Side-chain replacements in a minibinder against an Actinomycetes zinc-finger domain-containing protein

The target was a zinc-finger domain-containing protein from Actinomycetes, or possibly one domain of it.

Target sequence: MSSLYEFLQVDPRDPGCDEAMAVLHVYAERIIADPAAAGRLFPGVTAHLQSCGPCGVDLAGLMELLRSVDME

Starting binder: SKRKEREVAITARIMERMIFEHAKFYTKKLQAKGLSPKEVERRVNAFIARMMKEKDEIIEEFKRDEGDLREAAVKHYKKLRRLIKKNQ

Modelled complex:
């Protein structure tokens, strides 16, 4: 794993973990409803999720949770 | 209700998976700090044990939550995520 590759993956719009987590449930709902719109409305969060494994795990779990509740 | 019992069970499974996935990231973080393999194992095992206990307590709170099911599920999920961050 190259540190240069990881450095080049950091997007200046990336708000960091704390800001991403603050809006993650809204992002998750938007992804479920309209995946294309999520990238346009939350470009920073989208960029963050490409480089932050922990936030990606949190989003995946939240999406699974929301889909389970909404199915019933 | 049956709907709530099903959702509580699914949420608990999701939370357990989240704890173990975060343990993997925590392991890599500790290794990058140069901790010995033995110290990494000790800290990661303590993290998992602590988070599993917190998850069990959160799930009991979820069972007693009389609010909207969707809002309750999200609220309790976010509580565990916050504790995971705090305990690393």
């Amino acid at each position: 794993m190259s540190s240069l590759y990881e450095f080049l993956q950091v997007d200046p719009r990336d708000p960091g973990c704390d800001e991403a987590m603050a809006v993650l449930h809204v992002y998750a709902e938007r992804i479920i409803a309209d995946p294309a719109a999520a990238g346009r409305l939350f470009p920073g969060v989208t960029a963050h999720l490409q480089s932050c494994g922990p936030c990606g795990v949190d989003l995946a779990g939240l999406m699974e949770l929301l889909r389970s509740v909404d199915m019933e | 209700s049956k709907r709530k019992e099903r959702e509580v069970a699914i949420t608990a499974r999701i939370m357990e998976r989240m704890i173990f996935e975060h343990a993997k990231f925590y392991t890599k973080k500790l290794q990058a700090k140069g901790l010995s393999p033995k110290e990494v194992e000790r800290r990661v095992n303590a993290f998992i044990a602590r988070m599993m206990k917190e998850k069990d307590e959160i799930i009991e709170e979820f069972k007693r939550d009389e609010g909207d099911l969707r809002e309750a599920a999200v609220k309790h999920y976010k509580k565990l995520r916050r504790l995971i961050k705090k305990n690393q």

All structures and effects on binding described here were predicted by computer, and none was measured.

The first variant carried E7I, in the binder's first helix, and computed binding went up. The glutamate had lain against target S68 and V69, with a hydrogen bond to S68. Isoleucine gave up that bond but touched both residues and reached target E72, whose backbone also gained a hydrogen bond from binder R3. A nonpolar side chain probably suited this spot, beside a valine and an acidic tail, better than another negative charge. This became the running best.

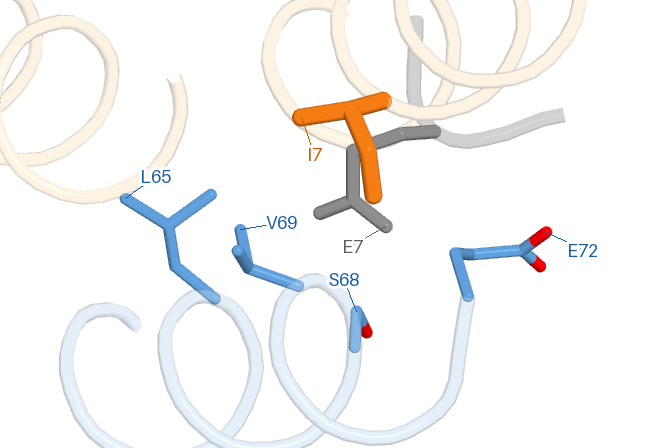
E7I near target L65, S68, V69 and E72, with the old side chain gray, the new one orange and target residues blue. Throughout, dashed lines are the polar contacts of just the one model drawn; the text follows the consensus of the predictions, so the two can differ.

M18N+K85R was predicted to bind better still, and both replacements were carried forward. In the first helix, methionine had only grazed target V57 and D58, whereas the shorter asparagine settled against V57. In the third helix, position 85 just brushed target C17 with either side chain. These small shifts did little to explain the gain, and neither replacement could be credited alone.

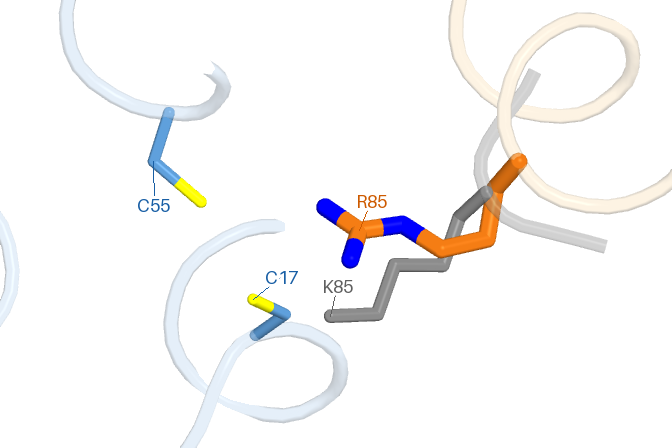
K85R shown with target C17 and C55.

With N18L+R85P, computed binding went down, so the running best stayed. Leucine touched target D58 as well as V57, while proline had no lasting contact with the target. Binder I7 also came off target S68, and binder R13 lost its salt bridge to target E64. Proline lacks the backbone NH that helical hydrogen bonding needs, so it may have frayed the end of the third helix.

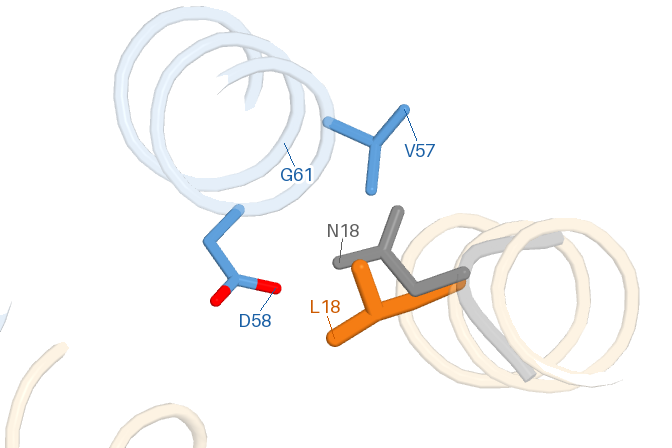
N18L shown with target V57, D58 and G61.

R3Q+F25R was predicted to bind worse than the running best. Glutamine kept the hydrogen bond to the backbone of target E72 but lost the one to V69, and contacts from binder R6, V74 and K78 dropped away. At position 25, arginine lay on target G53 and P54 as phenylalanine had. A glycine and proline surface offers a charged group little, so the aromatic ring was plausibly the better match.

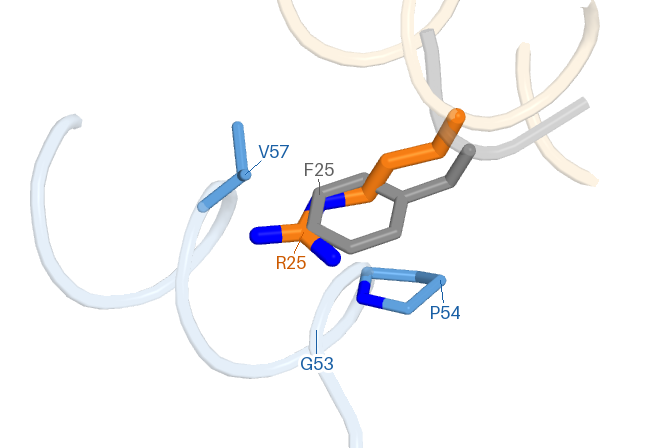
F25R beside target G53, P54 and V57.

R3K+K78T left computed binding about level and was not kept. Lysine at position 3 held the backbone hydrogen bond to target E72 but not to V69, and threonine gave up the contact that binder K78 had made with target H25. Meanwhile binder N18 gained a hydrogen bond to target D58. The lost contacts were either minor or offset by such adjustments.

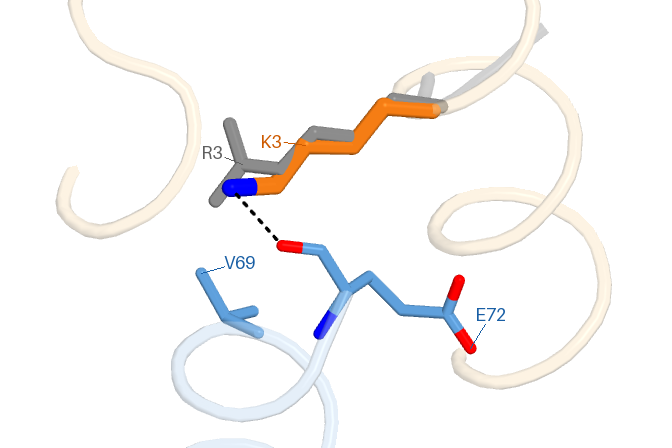
R3K beside target V69 and E72.

Computed binding went down sharply with I10R+A73W, and the pair was dropped. Position 10 traded its contact with target S68 for a salt bridge to target E64, but binder R13 lost its own bridge to that glutamate. In the third helix, the small A73 had sat against target L65, and tryptophan spread onto L62 as well. So large a ring may have crowded the closely fitting helices, although losing the isoleucine could also have mattered.

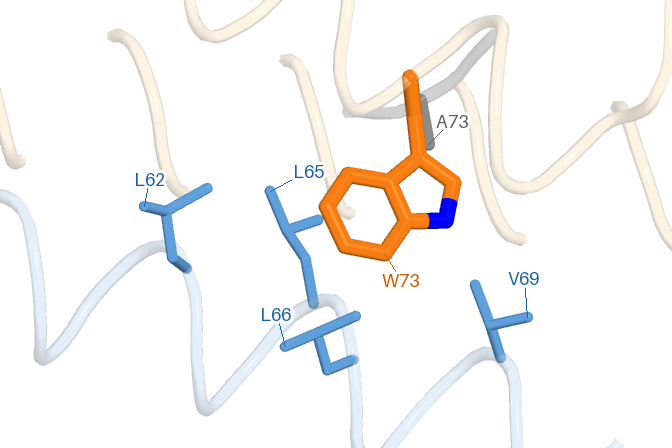
A73W with target L62, L65, L66 and V69.

R3L+N18L was predicted to bind about as well as the running best, which it did not replace. Leucine at position 3 still touched target E72 but could not make arginine's hydrogen bonds. Leucine at 18 lay against target V57 like the asparagine, and binder R85 picked up a salt bridge to target D58. That N18L was tolerated here made proline the likelier cause of the decline with N18L+R85P.

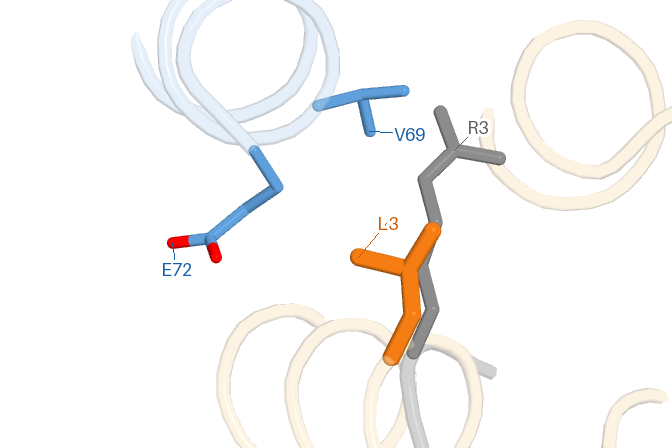
R3L shown with target V69 and E72.

I7S+A73R was predicted to bind far worse and was discarded. The binder could not be placed reliably on the target, so there were no new contacts to inspect. Isoleucine had covered target S68, V69 and E72, and serine offered much less nonpolar surface. Arginine put a long, charged chain where alanine had met target L65. Either could have done the harm, though the result echoed the other variant that enlarged position 73.

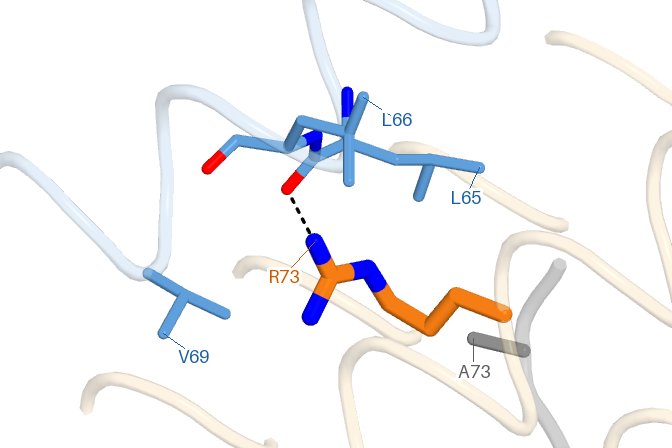
A73R with target L65, L66 and V69.

For H22V+R85K, computed binding went down, and neither replacement was kept. Binder H22 had rested on target P54 and hydrogen-bonded to target D58, whereas valine touched only V57. The restored lysine formed a salt bridge with target D18, and binder Y77 gained a hydrogen bond to D58, without rescuing the variant. Histidine's combination of a flat ring and a polar nitrogen was probably hard to replace.

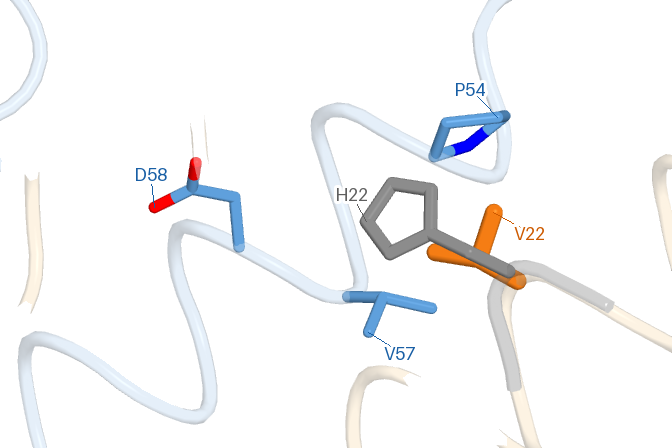
H22V beside target P54, V57 and D58.

The variant I7K+Y77W was predicted to bind worse, leaving the running best unchanged. Lysine hydrogen-bonded to target S68 and the L65 backbone, but neither it nor binder R3 retained contact with target E72. Tryptophan covered target G61, L62 and L65 as tyrosine had and touched D58, yet lost the hydrogen bonds to the D58 and L62 backbone. The cost could have come from either site.

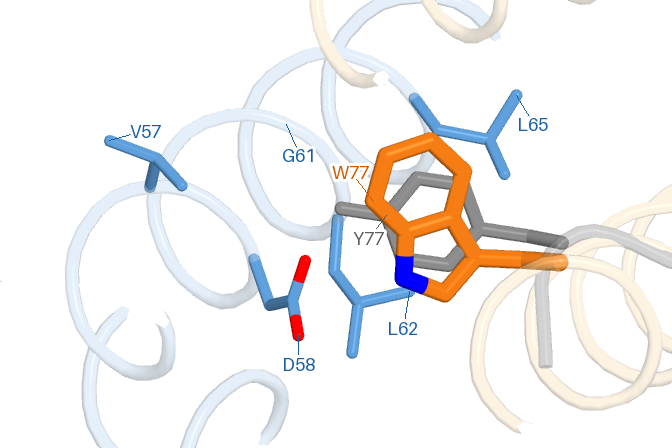
Y77W with target V57, D58, G61, L62 and L65.

F25W+Y77M made little difference to computed binding and was not carried forward. Tryptophan took over phenylalanine's place on target G53 and P54, consistent with that surface accepting an aromatic ring. Methionine kept only the contact with target L65 and lost tyrosine's backbone hydrogen bonds. The contacts did not explain why this cost so little. Either those bonds were dispensable or the larger ring at 25 compensated.

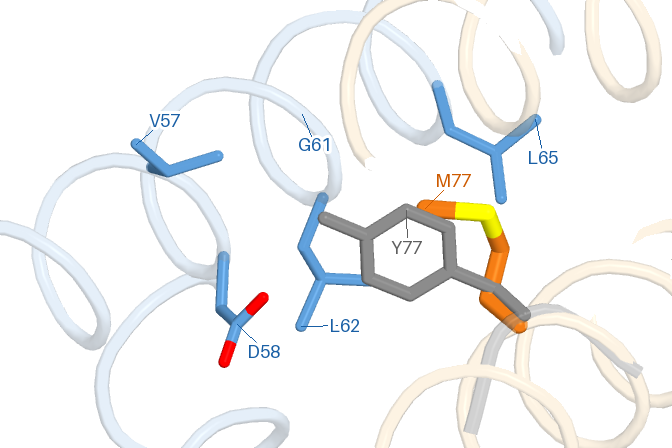
Y77M with target V57, D58, G61, L62 and L65.

I7K+R81K sent computed binding down steeply and was set aside. Lysine at 81 kept arginine's contacts with target M21 and D58 and added a salt bridge to D58. Lysine at 7 left target S68 and E72 and hydrogen-bonded to the backbone of V69 and M71. Around it, binder R3 lost its bond to target V69, and binder R6 lost hold of target E72. Both variants with K7 disturbed this end of the interface, which suggested that lysine fitted poorly despite its new hydrogen bonds.

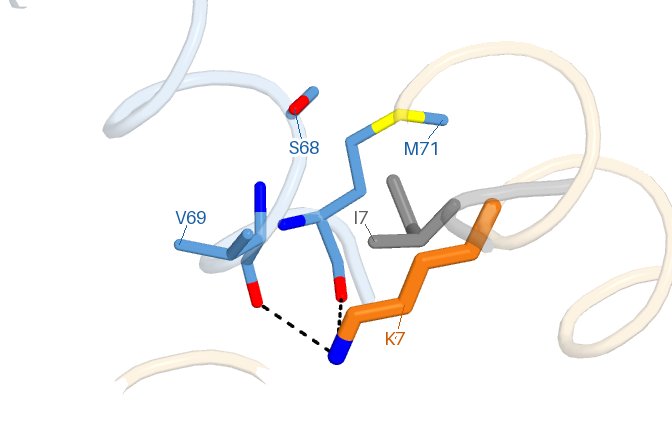
I7K near target S68, V69 and M71, with the old binder laid onto the new pose.

R6H+R85L was predicted to bind worse, so the running best stood. Binder R6 had lain along target E72 and formed a salt bridge with it, while the shorter, mostly neutral histidine found no stable partner. Leucine at 85 lost even arginine's faint contact with target C17. Both replacements removed positive charge near acidic parts of the target, a plausible reason for the decline.

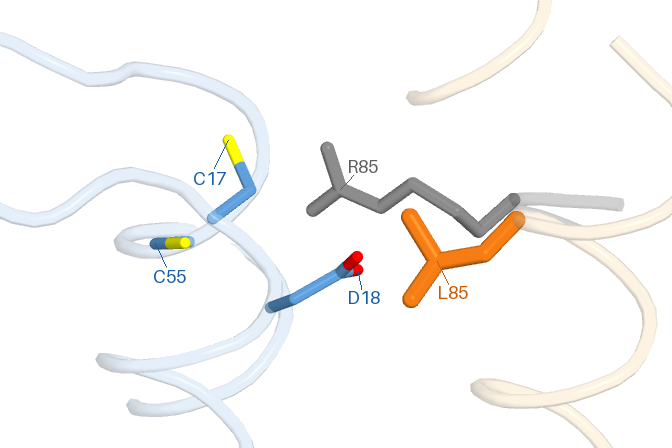
R85L shown with target C17, D18 and C55.

Computed binding held roughly steady with R6T+I7V, which was not kept. Threonine still touched target E72, though without a salt bridge, and valine stayed on target V69 and E72 while losing S68. The bridge from position 6 therefore seemed not to be essential, and a smaller branched, nonpolar residue appeared adequate at 7.

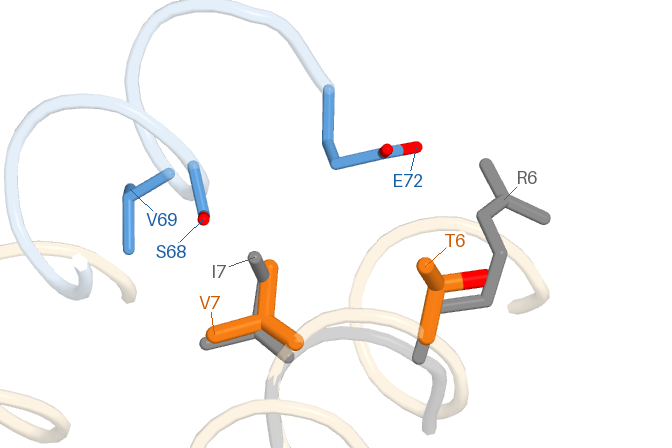
R6T+I7V beside target S68, V69 and E72.

R6K alone was predicted to bind about the same, and the arginine stayed. Lysine preserved the salt bridge to target E72 without lying as closely against it, and binder R85 gained a bridge to target D58. Either positive side chain apparently served here.

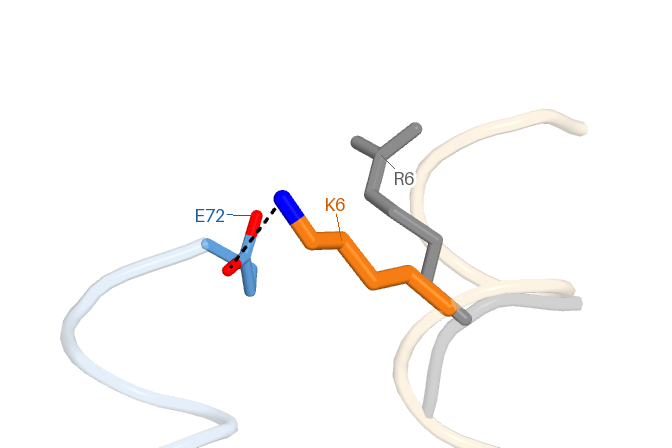
R6K shown with target E72.

With R3V+R13Y, computed binding hardly moved, and the running best was retained. Valine touched target E72 but lost arginine's hydrogen bonds to the target backbone. Tyrosine only skimmed target E64, where binder R13 had formed a salt bridge. These polar links probably contributed little, as is common where water can compete for them.

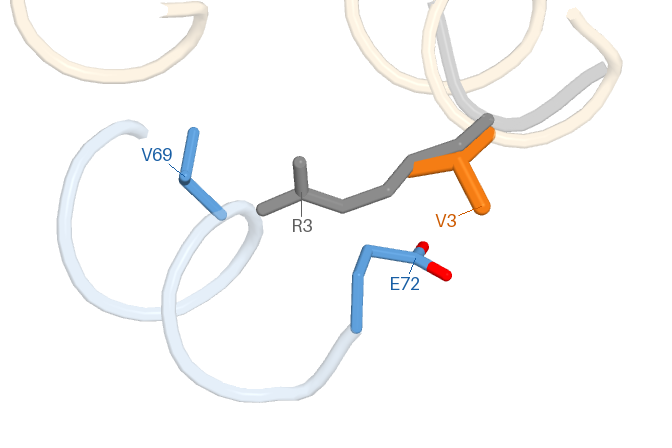
R3V beside target V69 and E72.

T11I+R81M was predicted to bind better and became the running best. Isoleucine met target L65 as threonine had, but with a wholly nonpolar side chain. Methionine kept arginine's contacts with target M21 and D58 and also reached target L24. Nearby, binder N18 exchanged its contact with target V57 for a hydrogen bond to D58. A closer match to the target's hydrophobic surface was the likely reason, although the two replacements were never tested separately.

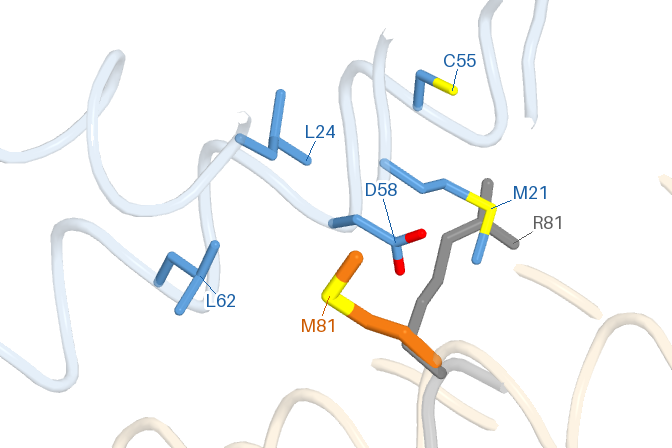
R81M with target M21, L24, C55, D58 and L62.

The best design overall was thus E7I+T11I+M18N+R81M+K85R. It was predicted to bind far better than the starting binder, with a confidently modelled interface in which binder R85 lay against target M21 and formed a salt bridge with D58.

Final binder: SKRKERIVAIIARIMERNIFEHAKFYTKKLQAKGLSPKEVERRVNAFIARMMKEKDEIIEEFKRDEGDLREAAVKHYKKLMRLIRKNQ

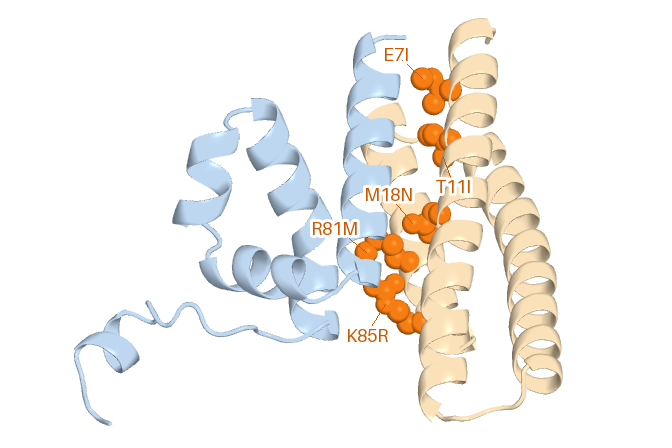
The final complex, with the target pale blue, the binder pale orange and side chains that differ from the start as orange spheres.

Taken together, the predictions favored a largely nonpolar face, built from the binder's first and third helices, over target G61, L62, L65 and V69. Binder I7, I11, I14, A73 and Y77 supplied it, and M81 extended it to target M21 and L24. The preferred pattern was a branched hydrophobic residue at binder positions 7 and 11, a small one at 73, methionine at 81 and an aromatic ring at 25 over target G53 and P54. Since most replacements came in pairs, these preferences remained inferences.

Around that core, the favored design gave the target's acidic residues polar partners: binder N18, H22 and R85 for D58, binder R17 for E64, binder R70 for E29 and D70, and binder R6 for E72. Binder I14, R17 and R70 were never varied, while positions 3 and 13 appeared permissive. The predictions argued against charge at binder position 7, bulk at 73, proline at 85 and giving up H22, and against counting on a new salt bridge or hydrogen bond to make up for a disturbed nonpolar fit.